# Shaping an antibody interface on KhpA

A glutamate, set just after a proline in a short helix, stood out on the surface of the bacterial RNA-binding protein KhpA. In the starting antibody Fv, both the heavy chain (HC) and the light chain (LC) reached toward it. Nothing here was measured: the structures were predicted, and every verdict on binding was inferred from them.

Target sequence: MKDTLLYILTHIVDHPEAIEIVEQTDNERIIYLLTVAQEDMGKVIGKQGRIIRALRDLVKLMAAKEHTYVDIVLKEDEPIAQPTS

Starting design: VH: QVQLVQSGAEVKKPGASVKVSCKAFGYTFTDSLMHWVRQAPGQGLEWVGWINLISGRTRYAQKFQGRVTMTRDTSISTAYMELSRLRSDDTAVYYCARRPTIYTGPLSIYWGQGTMVTVSS VL: DIQMTQSPSSVSASVGDRVTIACQASQSISSYLNWYQQRPGKAPQLLIYKASNLGSGVPSRFSGSGSGTDFTLTINSLQPEDFATYYCQQYYSGDITFGGGTKLEIK

In silico complex, binder last:
């Protein structure tokens, strides 16, 4: 699950060096805390949230095969970017 | 336990090239970026670039565009950095470093021991 | 590129003192900032990541704070092994950049 998520993200984003996936376990539930560069937030969310919803659906489907509950939490309130170029 | 072991010190003349190696031990392929960072004697840290160890994709700091090439050989778990057209201000210790992209506890960053490159006429 | 300015460039303090080191970014980097410790002749080691999180095995006397442009590293109750140079580093945008370093000397 996490390796697949990382693989997809590294092919979507411009700044793979800023990708972070923190795995947390809470009563048999897995939470992936996802951070990306602010410049990449739009690519990961997509129009009307279509990309992030597709990522969640894919990971949840993979988790169902493993009899596991999973969620992805995107940290979009951390970065406040100022455009420089 | 992750360990990065770099090639030995090098002495070069201006205009030559140097290739530094970084061999990884005890790692998993879930984290694919290897960074290179240099430090001139008595100076601060300077990022050179990264290579994706799986795909071979690279990104170089603007300062090094056109002079640096990063490669890897996945069969021996080794990354390489080659710097060409050397000049005296390229004299530095060159480090490889890995930051895990996926982790569950407090973050650890793994560094090579450094490779001294001396450029003198 | 985002410029990182550290202050002071050097500081001298006694064992048991509280030391504060500042790092200022030329533009907002949110919390995309790490702190490193480098002992003489050694590779850097992670102290603080994402502005405020302790790295693996880092003693609790170290702490980081700040977001946006102004960041601090604090060492409470300075120990002899804390003699080192400290670097901040941003990874928010553009090329990865480091501060110029702060050399901590123990009296």
């Amino acid at each position: 699950m996490k390796d697949t998520l990382l693989y997809i993200l590294t092919h979507i984003v411009d700044h793979p060096e800023a990708i972070e996936i923190v795995e947390q376990t809470d009563n048999e539930r897995i939470i992936y805390l996802l951070t990306v560069a602010q410049e990449d937030m739009g690519k990961v969310i997509g129009k009307q949230g279509r990309i992030i919803r597709a990522l969640r659906d894919l990971v949840k489907l993979m988790a169902a095969k493993e009899h596991t509950y999973v969620d992805i939490v995107l940290k979009e309130d951390e970065p406040i970017a100022q455009p420089t170029s | 336990q992750v360990q990065l072991v770099q090639s030995g010190a090098e002495v070069k003349k201006p205009g030559a090239s140097v290739k530094v190696s970084c061999k990884a031990f005890g790692y998993t392929f879930t984290d694919s970026l290897m960074h290179w960072v240099r430090q001139a004697p008595g100076q601060g840290l300077e990022w050179v670039g990264w290579i994706n160890l799986i795909s071979g994709r690279t990104r170089y700091a603007q300062k090094f565009q056109g002079r640096v090439t990063m490669t890897r050989d996945t069969s021996i778990s080794t990354a390489y950095m080659e710097l060409s057209r050397l000049r005296s201000d390229d004299t530095a210790v060159y480090y490889c470093a890995r930051r895990p992209t996926i982790y569950t506890g407090p973050l650890s960053i793994y560094w090579g021991q450094g490779t001294m490159v001396t450029v003198s006429s | 590129d985002i410029q990182m300015t550290q202050s002071p460039s050097s500081v001298s303090a006694s064992v048991g003192d509280r030391v504060t080191i500042a790092c200022q970014a030329s533009q907002s980097i949110s919390s995309y900032l790490n702190w490193y410790q480098q002992r003489p002749g050694k590779a850097p080691q992670l102290l603080i990541y994402k502005a405020s999180n302790l790295g693996s095995g880092v003693p609790s006397r170290f702490s980081g704070s700040g977001s946006g442009t102004d960041f601090t590293l604090t060492i409470n109750s300075l120990q002899p092994e804390d003699f080192a140079t400290y670097y901040c580093q941003q990874y928010y945008s553009g090329d990865i950049t480091f501060g110029g370093g702060t050399k901590l000397e123990i009296k």

Antibody residues are marked HC or LC and numbered sequentially along each chain, not by an antibody convention. The glutamate was target E17. Beside it lay a helix bearing target L6, Y7, T10 and H11, and a strand whose I21 and E23 made backbone hydrogen bonds with CDR-H3. Each design was made from the running best, initially the starting design, and compared with it.

## Around the glutamate and the strand edge

The first design made the change HC R59->D in CDR-H2. The arginine had formed a salt bridge with target E17 and a hydrogen bond to H15. This design ranked worse and was set aside. It could not be placed reliably on the target, but a carboxylate probably turned attraction to E17 into repulsion.

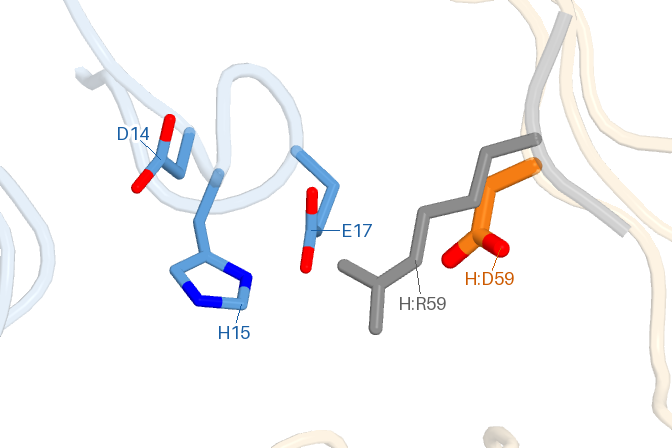
HC R59->D is shown with the old side chain in gray, the new one in orange, and target D14, H15 and E17 in blue. In every panel, a dashed line is a polar contact in that particular model; some don't hold up in repeat predictions, and the text doesn't count them.

In CDR-H3, HC T101->D replaced a threonine that rested against target L6 and I19 while its backbone bonded to that of I21. Predicted binding was reduced, so the threonine stayed. No dependable structure emerged. A likely cost was burying a charge among nonpolar side chains, which cannot replace the water it gives up.

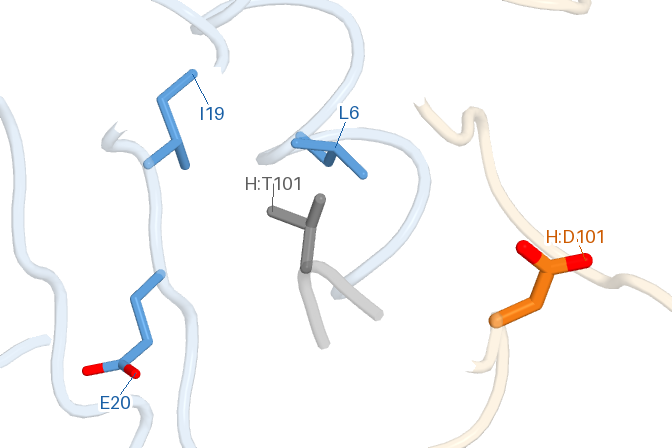
HC T101->D is laid onto the earlier design's pose, beside target L6, I19 and E20.

HC Y103->T removed a ring that lay against target E20 and V22. This tyrosine also hydrogen-bonded to E20 and paired its backbone with I21 and E23. The change was computed to be unfavorable and was dropped. The new arrangement was uncertain, but threonine, although well suited to strands, was presumably too short to cover the same surface.

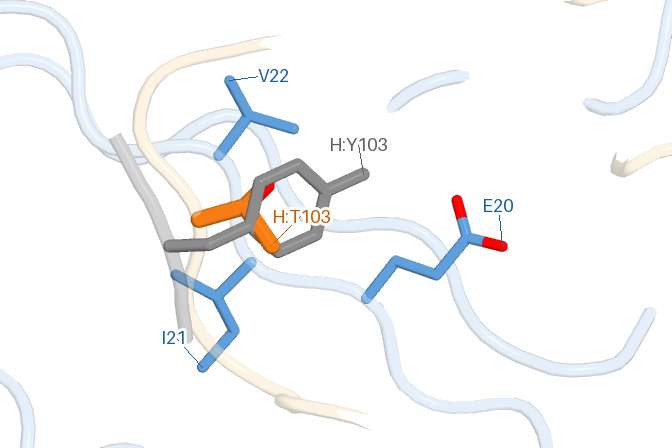
HC Y103->T appears with target E20, I21 and V22.

Next door, HC I102->W enlarged a residue nestled against target K2, L6 and I21. By the model, this design was less likely to bind, and the starting design remained the running best. With no trustworthy pose to inspect, one plausible reading was that the broad indole ring did not fit between helix and strand.

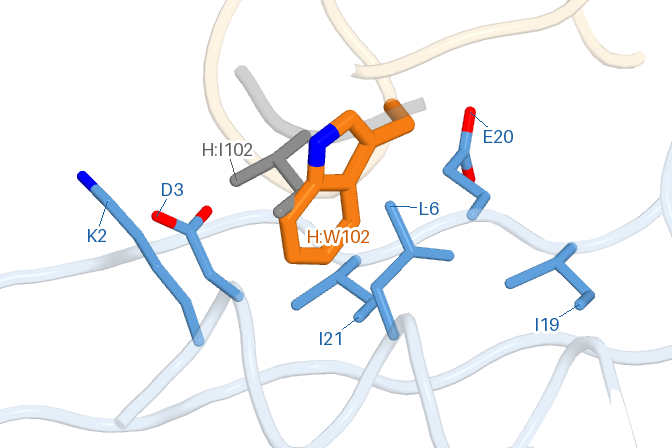
HC I102->W is overlaid on the earlier design's pose, among target K2, D3, L6, I19, E20 and I21.

HC T101->F returned to the threonine that touched target L6 and I19. The design ranked far better and became the running best. Phenylalanine preserved those contacts and the backbone bond to target I21, and extended to T10 and P16, while HC I54 came to rest on target L6. The ring probably filled a largely nonpolar hollow that threonine had left partly empty, which would also explain why aspartate fared poorly there.

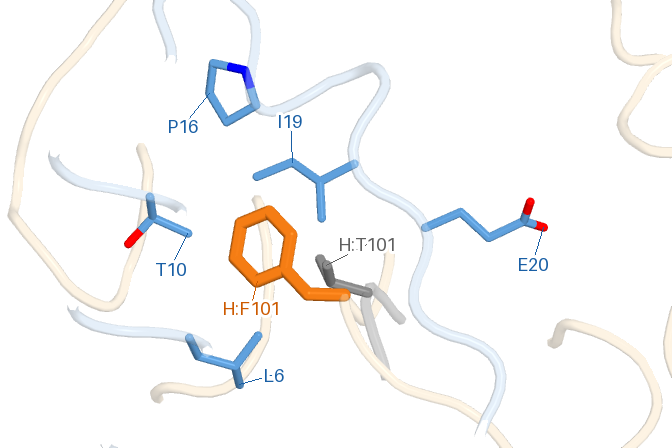
HC T101->F is shown among target L6, T10, P16, I19 and E20.

With HC F101 in place, HC I102->P altered the isoleucine lying against target K2, L6 and I21. Predicted binding was sharply reduced, and the change was discarded. The complex had no reliable predicted arrangement. Proline lacks an amide hydrogen and restricts backbone angles, so it may have distorted the stretch through which the neighboring HC F101 and Y103 paired with the target strand.

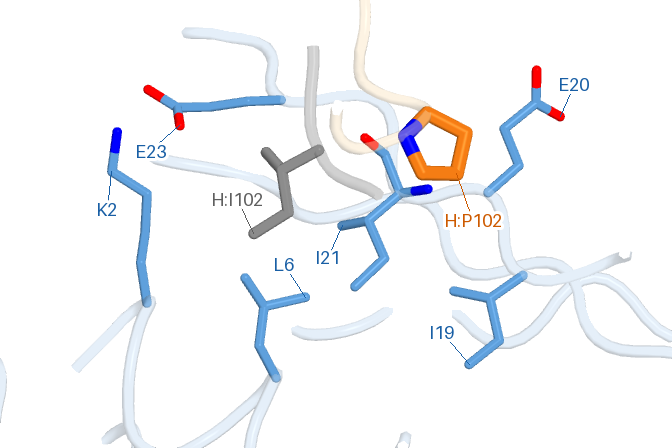
HC I102->P is placed on the earlier design's pose, near target K2, L6, I19, E20, I21 and E23.

HC I102->F put a phenyl ring in place of the same isoleucine, beside target K2, L6 and I21. It ranked worse, so isoleucine was retained. The ring kept all those partners and added target Y32, so the contacts alone did not explain the result. As with tryptophan, a flat, rigid side chain may have matched the space less well than an aliphatic one.

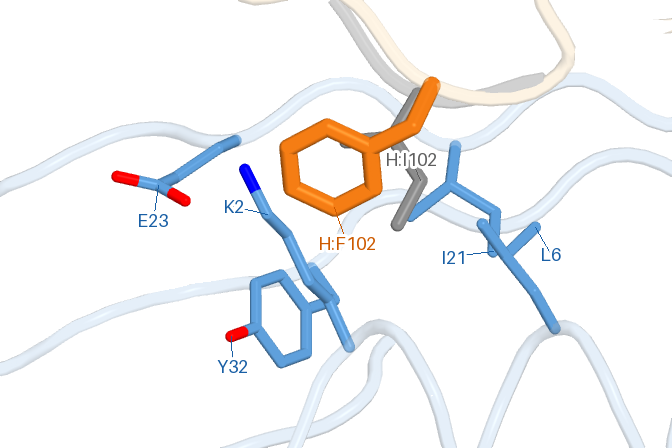
HC I102->F appears beside target K2, L6, I21, E23 and Y32.

## The helix face and its border with the strand

One design combined HC S55->I in CDR-H2 with HC P106->K in CDR-H3. The serine had touched target H11, whereas the proline had no consistent partner on the target. Predicted binding was greatly improved, and both changes entered the running best.

HC I55 spanned target Y7 and H11, while HC K106 made no lasting contact. In addition, HC I102 reached target E23 and Y32, and LC Y32 reached target A37. Fuller coverage of the helix was a plausible cause, but removing proline could also have let CDR-H3 settle differently. Neither change was tested alone, so neither could take the credit.

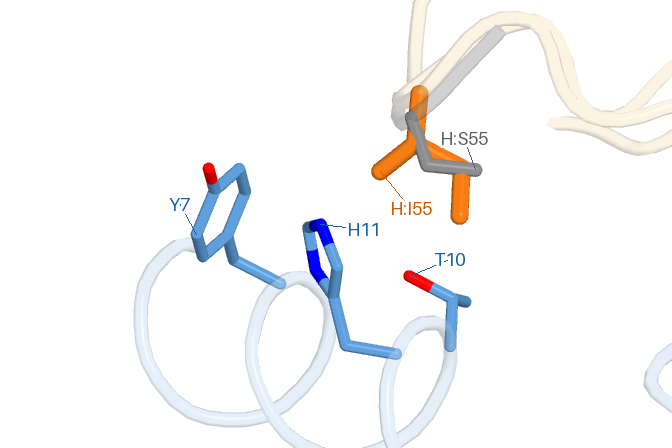
HC S55->I is shown against target Y7, T10 and H11.

HC I102->F was then tried in this new setting, where the isoleucine contacted target K2, L6, I21, E23 and Y32. The change was computed to be strongly unfavorable and was not kept. Phenylalanine held every partner except L6, and HC W50 no longer lay against target E17. The ring may have nudged the surrounding interface out of place, consistent with the earlier results for aromatic residues here.

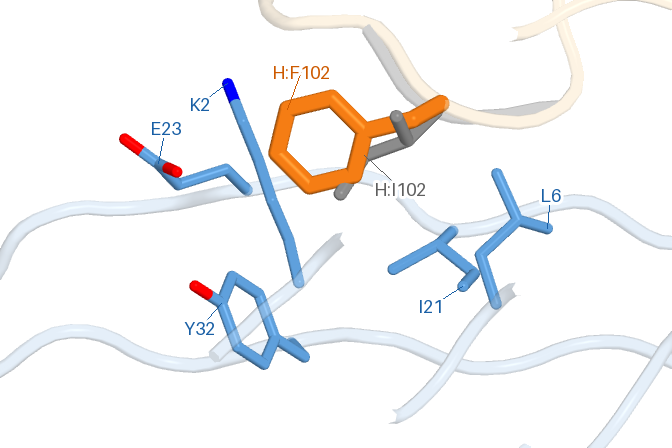
HC I102->F is drawn with target K2, L6, I21, E23 and Y32.

HC I54->F enlarged a side chain that only grazed target L6, Y7 and T10. The model made this design less likely to bind, leaving the running best as it was. The ring sat more firmly on L6 and Y7, and HC I55 gained target T10, but HC I102 lost target E23 and Y32. Closer contact with the helix seemed to come at the expense of the fit along the strands.

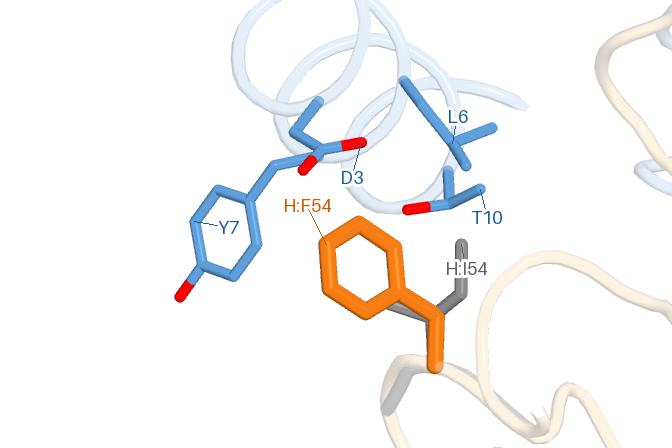
HC I54->F appears alongside target D3, L6, Y7 and T10.

## The light chain rim and the heavy chain loops

In CDR-L1, LC S31->Q lengthened a residue that had no regular contact with the target. Predicted binding was essentially unchanged, and serine stayed. Glutamine just brushed target E78, while HC W50 lost its packing against target E17. A glancing polar contact at the rim probably offered little that water did not.

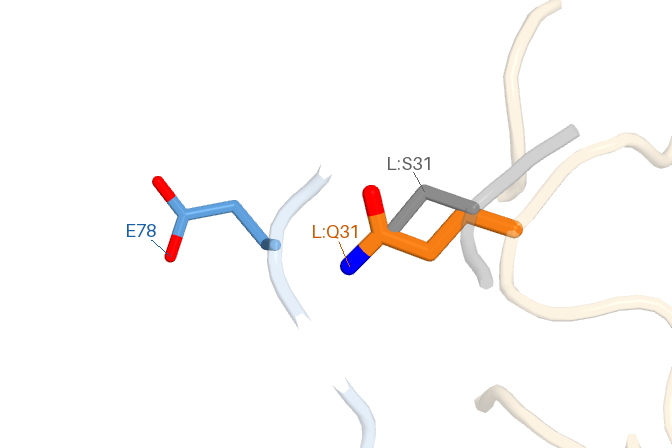
LC S31->Q is shown near target E78.

LC S30->G removed the adjacent side chain, which had lightly touched target D77 and E78. The design ranked about the same and was not adopted. Glycine had no stable partner, HC W50 eased off target E17, and HC R59 lost a hydrogen bond to the backbone of target D14. The serine apparently contributed little.

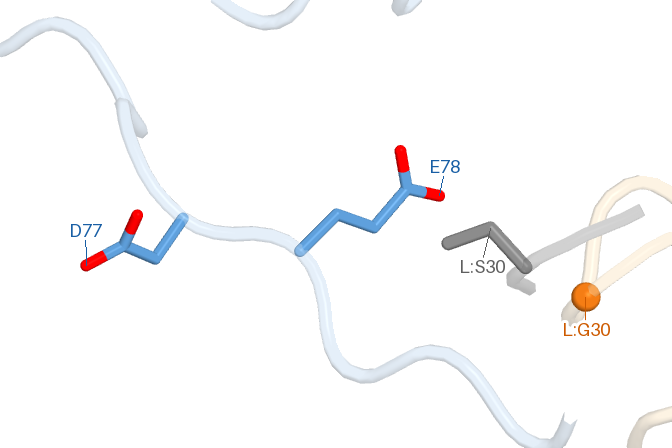
LC S30->G is drawn with target D77 and E78.

HC I55->T and LC Y91->G came together. The isoleucine had covered target Y7 and H11, and the CDR-L3 tyrosine had leaned on target E17 and A18. The pair ranked worse, and neither was carried forward.

The antibody shifted on the target, with HC T55 meeting target T10 and H11 and LC G91 skimming target P79. HC R57 gained a bond to the target D14 backbone as HC R59 lost one, and LC Y92 reached target I80. HC L33 left target P16, and HC W50 lost its hydrogen bond to target E17. Losing nonpolar surface at either changed position could have caused the decline.

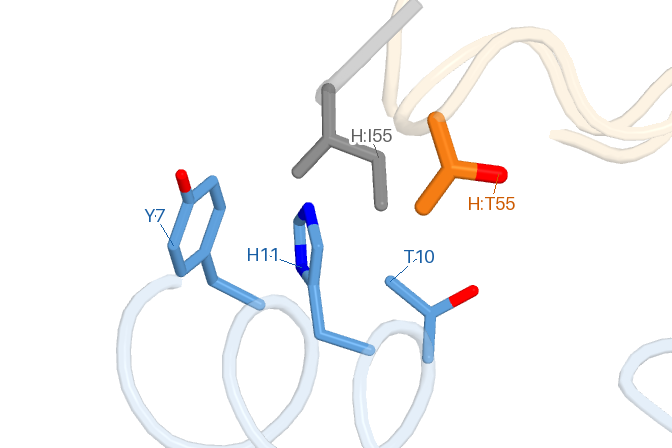
HC I55->T appears with target Y7, T10 and H11.

LC Y92->M replaced a tyrosine in only faint contact with target Q38. The change was computed to be neutral, and the running best stood. Methionine found no steady partner. Packing was also lost between HC W50 and target E17, HC I102 and target L6, and LC Y32 and target A37, a reminder that individual contacts could vanish without moving the ranking.

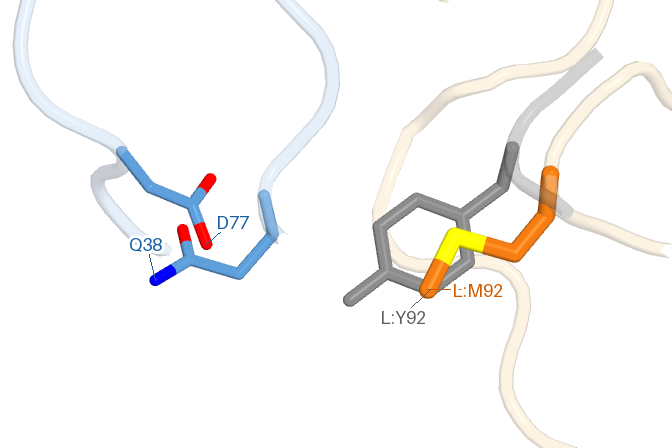
LC Y92->M is shown beside target Q38 and D77.

Another design paired HC R57->N with HC I102->L. The arginine had sat loosely by target T10, H11 and V13, and the isoleucine against target K2, L6, I21, E23 and Y32. By the model it was about as likely to bind, and neither change was kept. Asparagine made no persistent contact, leucine retained all partners but E23, and HC W50 stopped packing against target E17. Unless the two effects cancelled, the arginine mattered little and a similarly sized aliphatic residue could stand in for the isoleucine.

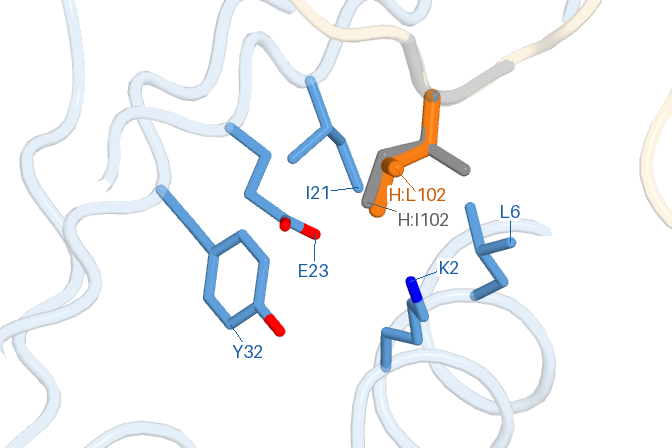
HC I102->L is drawn among target K2, L6, I21, E23 and Y32.

HC N52->V exchanged a CDR-H2 asparagine that scarcely reached target T10. Predicted binding was improved, making this the running best. Valine settled against target T10 and P16. HC I54 gained target D3, HC I55 gained target T10, and HC R57 bonded to the T10 backbone. Meanwhile, HC L33 left target P16, and hydrogen bonds were lost from HC W50 to target E17 and from HC R59 to the target D14 backbone. A compact nonpolar side chain probably suited the threonine methyl group and proline ring better than an amide did.

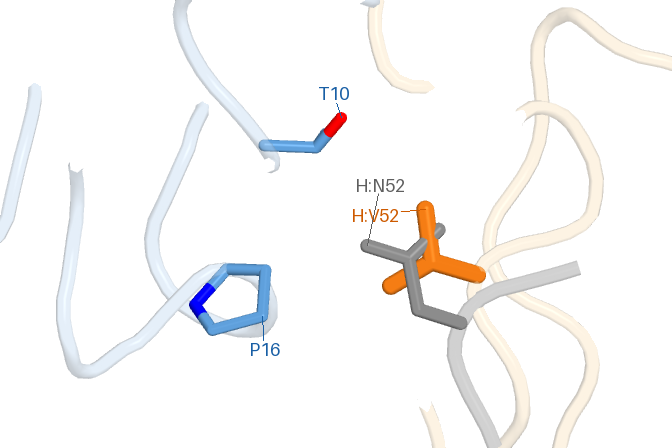
HC N52->V is shown with target T10 and P16.

## The interface as a whole

The best design overall carried HC N52->V, S55->I, T101->F and P106->K. It ranked far better than the start, and its interface was predicted with confidence.

Final design: VH: QVQLVQSGAEVKKPGASVKVSCKAFGYTFTDSLMHWVRQAPGQGLEWVGWIVLIIGRTRYAQKFQGRVTMTRDTSISTAYMELSRLRSDDTAVYYCARRPFIYTGKLSIYWGQGTMVTVSS VL: DIQMTQSPSSVSASVGDRVTIACQASQSISSYLNWYQQRPGKAPQLLIYKASNLGSGVPSRFSGSGSGTDFTLTINSLQPEDFATYYCQQYYSGDITFGGGTKLEIK

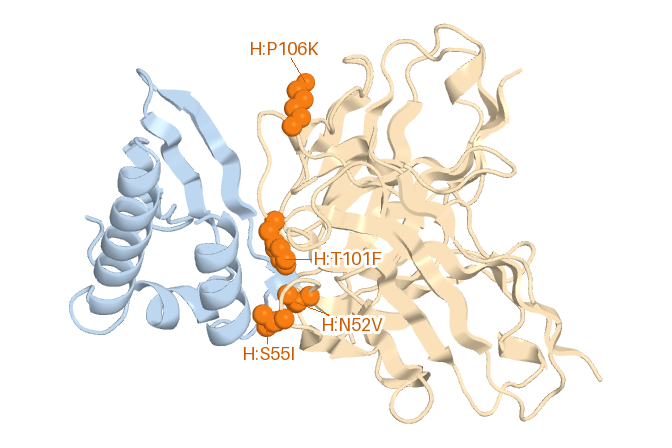
The whole final complex is shown with the target in pale blue, the antibody in pale orange, and side chains that differ from the start as orange spheres.

The predictions favored a CDR-H3 paired with the target strand and carrying phenylalanine at HC 101, a medium aliphatic residue at HC 102, and tyrosine at HC 103. Along the helix they favored compact nonpolar side chains: valine at HC 52, isoleucine at HC 54 and, with the caveat that it arrived alongside HC K106, isoleucine at HC 55. Basic residues framed this core, with HC R59 facing target E17, LC K50 facing target E20, and HC R99 bonding to the target backbone, although only the first was varied.

Changes at LC 30, 31 and 92 made little difference. The predictions argued against aspartate at HC 59 or 101, proline or an aromatic ring at HC 102, phenylalanine at HC 54, a short side chain at HC 103, and trimming HC 55 and LC 91 together.